Side-chain edits to a minibinder against TsaE

The target is TsaE from Chitinophagaceae, a protein involved in making the threonylcarbamoyladenosine modification of tRNA. The site combines a beta strand, its neighbouring loops and a helical stretch, and it carries a mix of acidic and hydrophobic side chains.

Target sequence: MSFTFTQENIQEVAEKLWLTHSDKKIWAFYAPMGAGKTTFIKTLCNEVLKSKDIISSPTFAIINEYESTVADKIFHMDWYRLEDEDEAIQTGVEEVLMGGYLCLVEWPEKAPMLLPEDTLFLEIDILSESERMIFEKK

Starting minibinder, 80 residues: GRLEVYLQLLDFFLKLIRAQKNPYGILEVHIKPDGGMYIFFKNKDVIIEAFLSPDARRATIFIERKGKLFLILRRRRVHR

Co-folded model of the target and the binder:
Amino acid sequence: MSFTFTQENIQEVAEKLWLTHSDKKIWAFYAPMGAGKTTFIKTLCNEVLKSKDIISSPTFAIINEYESTVADKIFHMDWYRLEDEDEAIQTGVEEVLMGGYLCLVEWPEKAPMLLPEDTLFLEIDILSESERMIFEKK
Amino acid sequence: GRLEVYLQLLDFFLKLIRAQKNPYGILEVHIKPDGGMYIFFKNKDVIIEAFLSPDARRATIFIERKGKLFLILRRRRVHR
């Protein structure tokens, strides 16, 4: 499953992905820097999952917790600063991944062994200045 | 309510302690007069601190380990 998206239809694409994969608890986003993974996550959380929390790039925090009337809780994680699996475990990432709430993970390649088998793997590719493609890697 | 928020933050904090290589140390839990909360854990390897704002809308947890400081959790509720 793949979609192209722009600023004009990103909400529709996020909604379609949620309707298809709402049973998946862990969403792992593979994308180059600047491809729009944080923008996509913000749209998903605010517009589709009805979170009213402030959602921005999580540059300083490994785990950001949001309330959602649709998903109850959302854990938005950025693993960029993790150096190894031991750091991920001891900062609480594994505990949160196993907690049963939706987890949205940026930079999953920093600790790939922590991702459970039923993880939804998503990739965002840059097609042009204004267009992206999001698709399932598996 | 507020008691549920305190208990949820404490529960997350205790899980974080149990994830440490050595989960034994000094634990302090403080409910401040203004309604905020501070939780502190220390052993020879790690210092973990949690802060809850007086209005219970903002929470943060920090861990210092091996000379590195991590911001573990950030919660910022806008308004209830």

All structures and binding outcomes here are computational predictions, and none has been measured.

In the starting model, the binder's fifth strand, from K68 to R75, runs alongside target residues F60 to E65, and the loop after it reaches target K52 to I54 and E67. Binder F12, L16, Q20 and R65 face the target's helical stretch, around Q90, T91 and V96. Edits always refer to the binder. Each variant is made from and compared with the current lead, meaning the best design so far, which at first is the starting design.

1. Where R65Y is made, the binder's predicted affinity slips. Binder R65, on the fourth strand, lies against target Q90 and hydrogen bonds to it. The tyrosine variant cannot be placed reliably on the target, so its contacts are unknown, but a rigid ring may be unable to reach Q90 as the flexible arginine does. R65 stays.

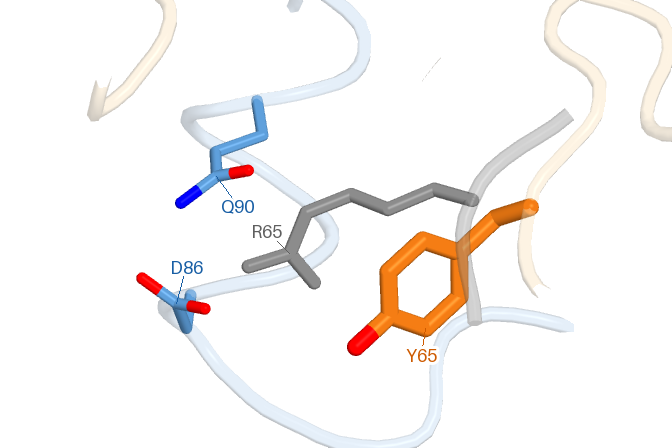
R65Y overlaid on the earlier design's pose, with the old side chain in gray, the new one in orange, and target D86 and Q90 in blue. Each close-up shows one of several predicted models, with close polar atoms joined by dashes; some don't hold up in repeat predictions, and the text doesn't count them.

2. When F70N is introduced into the current lead, modelled binding declines. Binder F70, on the fifth strand, nestles among target I62, E87 and T91, bridging the two sides of the site. The variant has no dependable bound structure. Asparagine is smaller and polar, and probably cannot cover the surface that the ring buries. The edit is dropped.

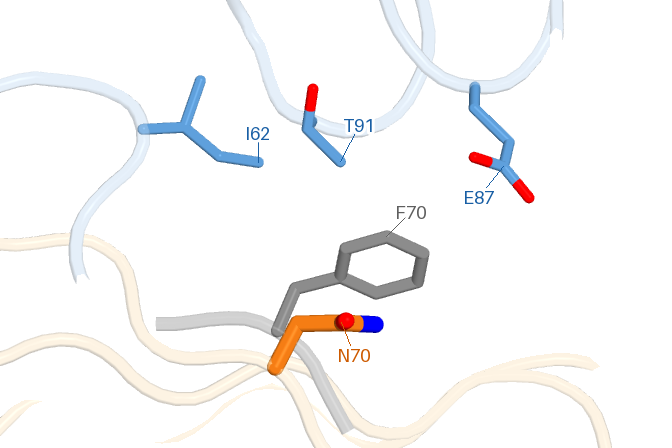
F70N superimposed on the earlier design's pose, with target I62, E87 and T91.

3. Benchmarked against the current lead, the L73R variant ranks about equally for predicted binding. Binder L73, further along the fifth strand, rests against target I63, while the arginine's placement is uncertain. The tie suggests that leucine's hydrophobic contact is not essential here. The lead is unchanged.

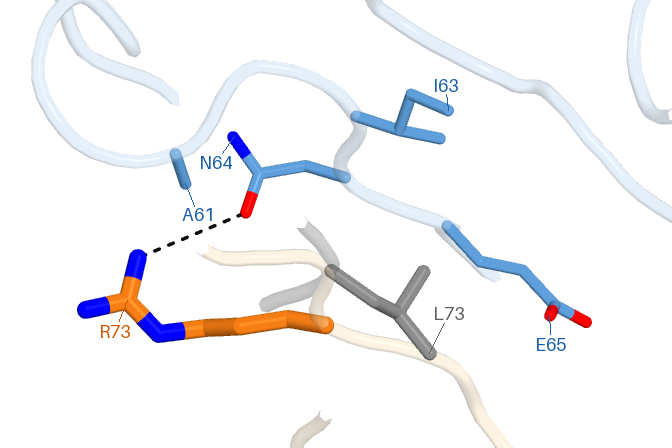
L73R with target A61, I63, N64 and E65.

4. The computed affinity of the I72S variant comes out behind that of the current lead. Binder I72 pairs its backbone with target I63 and leans on target T91. No reliable arrangement emerges for serine. It has less nonpolar surface and favors strands less than isoleucine does, and either could account for the loss. I72 is kept.

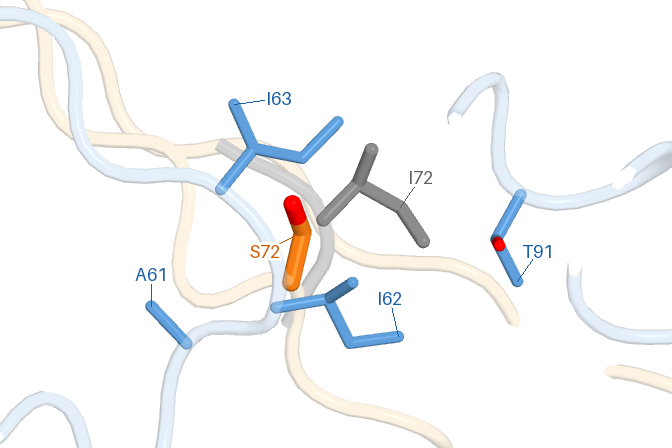
I72S overlaid on the earlier design's pose, with target A61, I62, I63 and T91.

5. Introduced into the binder, L73N improves predicted affinity. Where leucine only rests against target I63, N73 makes backbone hydrogen bonds with target I63 and E65, and it also lies against and hydrogen bonds to target N64. Its neighbours adjust: binder I72 and R74 lose their backbone bonds to target I63, and I72 now nestles against that residue instead of target T91. Binder R74 gains a salt bridge with target E65, and binder F12 gains contact with target E95. The benefit plausibly comes from the rearranged strand pairing together with a polar partner for N64. This variant becomes the current lead.

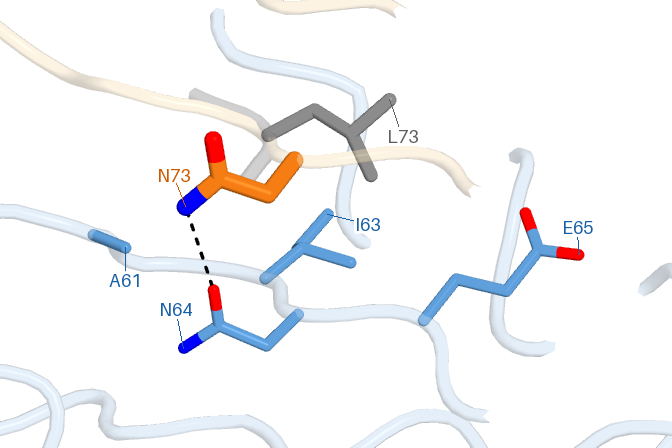
L73N with target A61, I63, N64 and E65.

6. Where N73S is made, expected affinity falls. The edit removes the amide beside target N64, and the model cannot say whether the backbone bonds to target I63 and E65 survive. Polarity alone seems insufficient, perhaps because serine is too short to engage N64 in the same way. N73 stays.

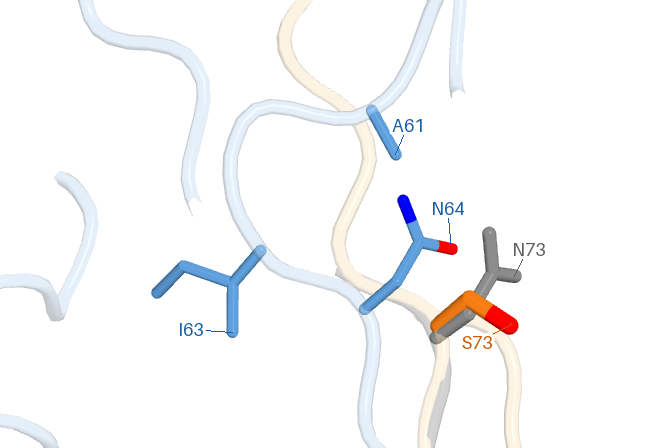
N73S with target A61, I63 and N64.

7. When L71Y is introduced into the current lead, predicted binding holds steady. Leucine and tyrosine at this fifth-strand position both lie against target F60 and A61 and share a backbone hydrogen bond with target I62, so the larger ring appears to add little. A salt bridge also forms between binder R77 and target E67, without a net benefit. The edit is not carried forward.

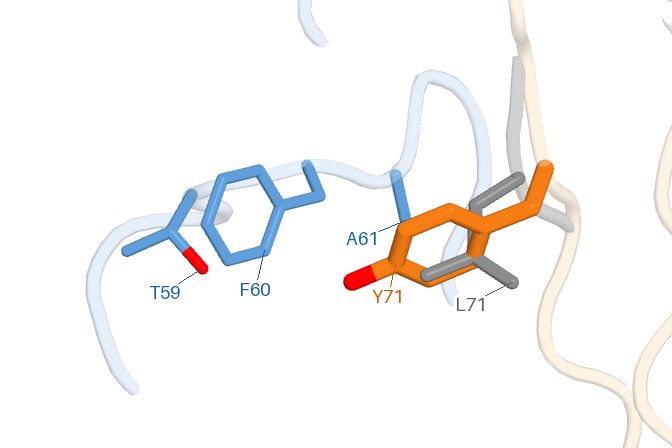
L71Y with target T59, F60 and A61.

8. Compared with the current lead, the K21S variant ranks about the same for computed binding. Binder K21 sits in a loop and only grazes target D86 and Q90, and serine keeps a faint contact with Q90. The lysine's charge probably contributes little from the rim of the interface. The lead keeps K21.

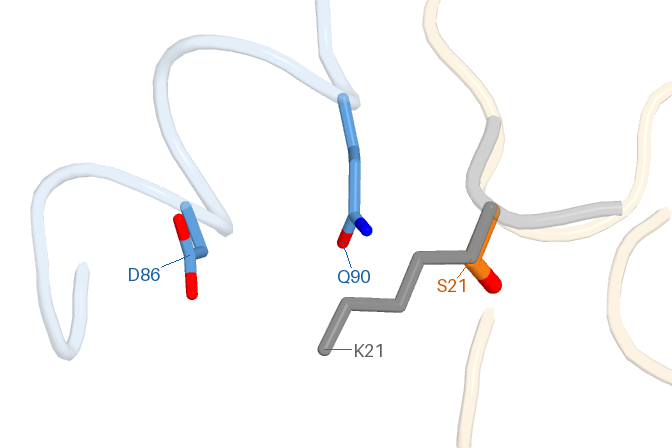
K21S with target D86 and Q90.

9. The predicted affinity of the I72R variant, set against the current lead, comes out far behind. Binder I72 now sits against target I63, in the middle of the paired strand. The variant yields no trustworthy complex, but a long, charged side chain is likely to be costly to fit and to strip of water at this hydrophobic contact. The edit is dropped.

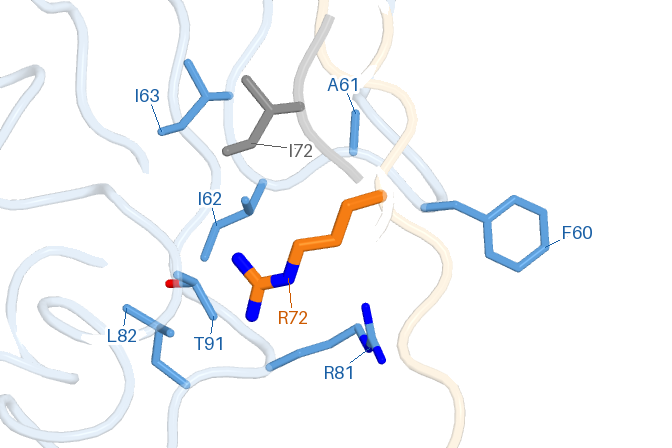
I72R overlaid on the earlier design's pose, with target residues including I62, I63, R81, L82 and T91.

10. Introduced into the binder, I72N severely compromises modelled affinity. Again the variant cannot be positioned with any certainty. Asparagine is close to isoleucine in size, so excess bulk is an unlikely cause. Together, serine, arginine and asparagine suggest that the position beside target I63 needs a nonpolar, strand-favoring residue. I72 stays.

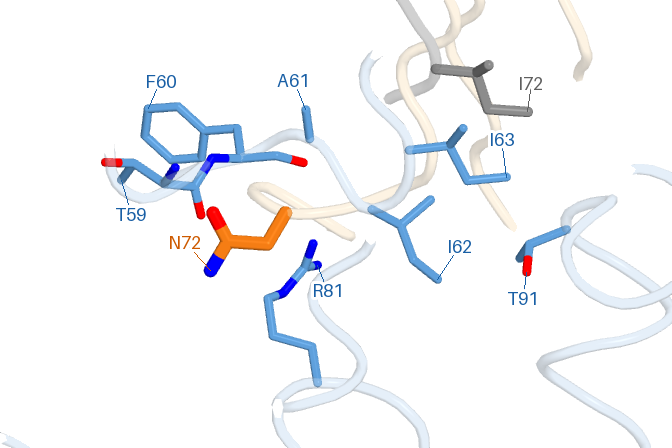
I72N superimposed on the earlier design's pose, with target residues including F60, A61, I62, I63 and T91.

11. Where R75Q is made, predicted affinity is preserved. Binder R75, at the end of the fifth strand, forms a salt bridge with target D53 and lies along target E65, with a hydrogen bond involving the backbone. Glutamine gives up the E65 contacts and hydrogen bonds to D53. A neutral polar group apparently serves about as well as the charge. The lead keeps R75.

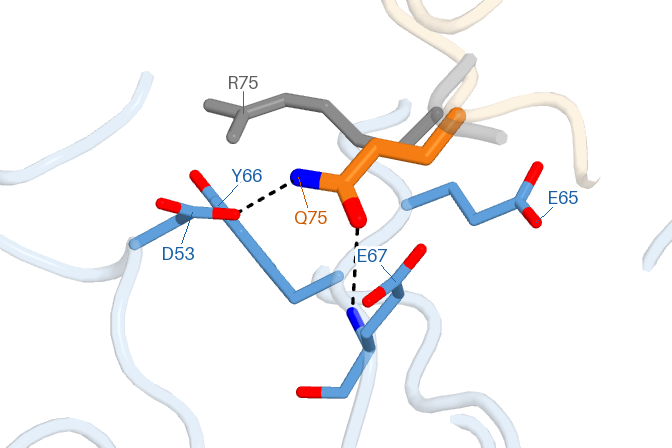
R75Q with target D53, E65, Y66 and E67.

12. When F70V is introduced into the current lead, computed binding declines steeply. The ring that contacts target I62, E87 and T91 is gone, and the variant's binding mode is unresolved. Valine is hydrophobic and suits strands, so this result, alongside F70N, points to a need for phenylalanine's reach or flat shape. F70 stays.

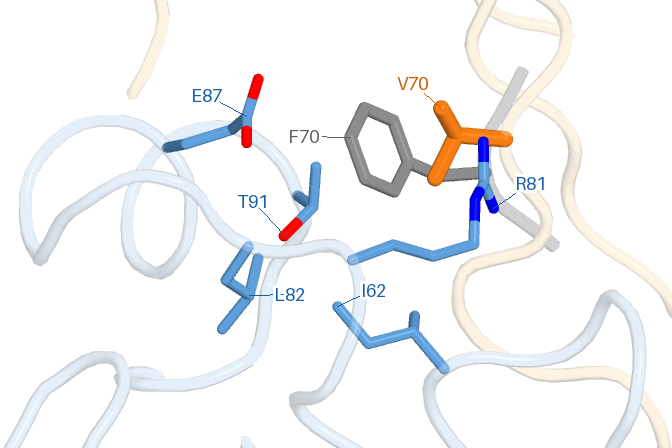
F70V overlaid on the earlier design's pose, with target I62, R81, L82, E87 and T91.

13. Benchmarked against the current lead, the F12W variant ranks roughly level for predicted binding. Binder F12, on the first helix, presses against target E95 and V96, whereas tryptophan only brushes E95. Elsewhere, binder L16 regains contact with target T91, and binder L71 loses contact with target F60. These shifts may offset one another. The lead is unchanged.

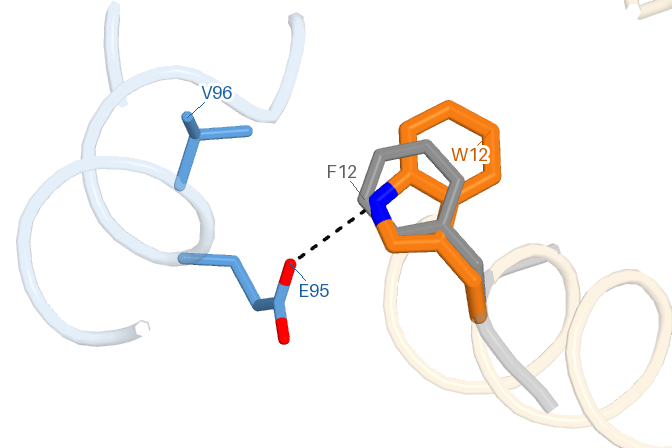
F12W with target E95 and V96.

14. The modelled affinity of the L71Q variant comes out ahead of the current lead's. Glutamine keeps leucine's contacts with target F60 and A61 and the backbone bond to target I62, and it adds a backbone hydrogen bond with F60. Since leucine, tyrosine and glutamine all touch the same patch, the gain may come from how the backbone settles. L71Q joins L73N in the lead.

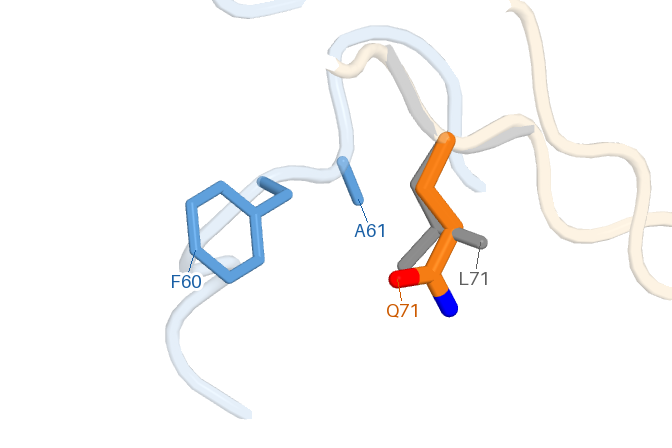
L71Q with target F60 and A61.

15. Introduced into the binder, F12K gives a much weaker predicted affinity. Phenylalanine covers target E95 and V96, and no dependable placement is found for the lysine variant. Although lysine could in principle pair with E95, the tolerance for tryptophan suggests that a large nonpolar group matters more, whether for the interface or for the binder's own fold. F12 is kept.

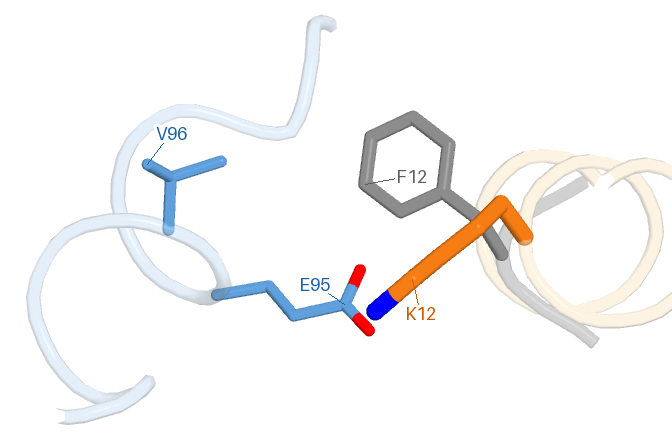
F12K with target E95 and V96.

16. Where R57Y is made, expected affinity climbs. Binder R57, in a loop, has no lasting contact with the target, but tyrosine settles against target E67 and probably helps by extending the interface. Binder Q71 loses its backbone bond with target F60, so that bond seems dispensable in this setting. R57Y is carried forward.

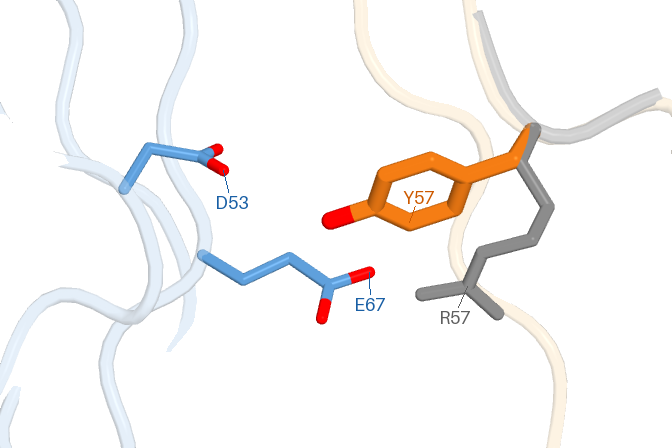
R57Y with target D53 and E67.

17. When R76Y is introduced into the current lead, predicted binding improves. Binder R76, in the loop after the fifth strand, only skims target E67, and tyrosine makes no persistent target contact. Meanwhile, binder Y57 gains a hydrogen bond to E67, and binder R77 loses a salt bridge with target D72. The new residue's own contacts do not explain the gain, which may be indirect, through better positioning of Y57. This variant becomes the current lead.

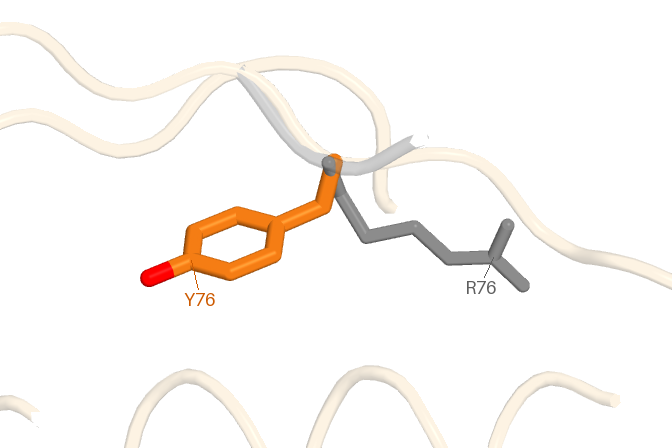
R76Y, with no target residue near enough to be drawn.

18. Set against the current lead, the R77K variant ranks about equally for computed binding. In this loop position, arginine and lysine both make only glancing contact with target E67. Keeping the charge at a peripheral site would be expected to change little. R77 stays.

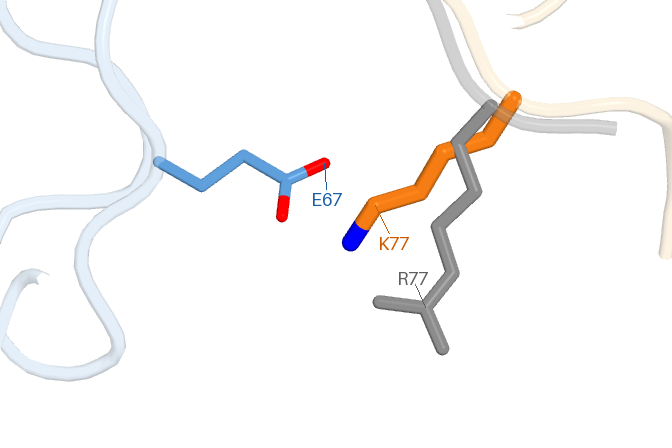
R77K with target E67.

The best design overall is variant 17, which carries R57Y/L71Q/L73N/R76Y. It ranks far above the starting design for predicted binding, and its interface is modelled with confidence.

Final sequence: GRLEVYLQLLDFFLKLIRAQKNPYGILEVHIKPDGGMYIFFKNKDVIIEAFLSPDAYRATIFIERKGKLFQINRRYRVHR

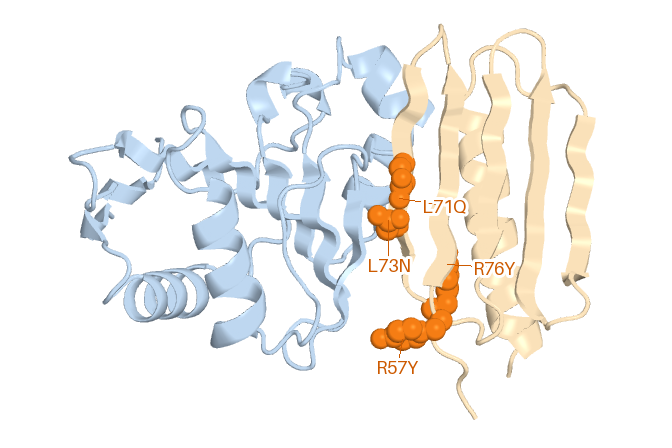
The whole final complex, with the target in pale blue, the binder in pale orange, and side chains that differ from the start as orange spheres.

For this target, the predictions favor a binder strand that pairs its backbone with target I62, I63 and E65, with binder positions 70 to 73 at its core. Position 70 does best with phenylalanine, which in the final model reaches target I62, R81, E87 and T91. Position 72 favors a hydrophobic residue such as isoleucine against target I63. The alternating positions favor amides: glutamine at 71, beside target F60 and A61, and asparagine at 73, hydrogen bonded to target N64.

Around that strand, the models favor an aromatic residue at binder position 12, near target E95 and V96, and arginine at 65 for target Q90. Tyrosine is preferred to arginine at binder position 57, where it meets target E67, and at 76, where its role is unclear. Basic residues complement the acidic surface, with salt bridges from binder K15 to target E95, binder K68 to target E83 and E87, binder R74 to target E65, and binder R75 to target D53. Of these, only R75 is edited here, and glutamine does about as well. The edits at binder positions 21 and 77 also make little predicted difference.

The changes to avoid in the binder, according to the predictions, are a smaller side chain at 70, a polar or charged one at 72, lysine at 12, tyrosine at 65, and serine in place of asparagine at 73.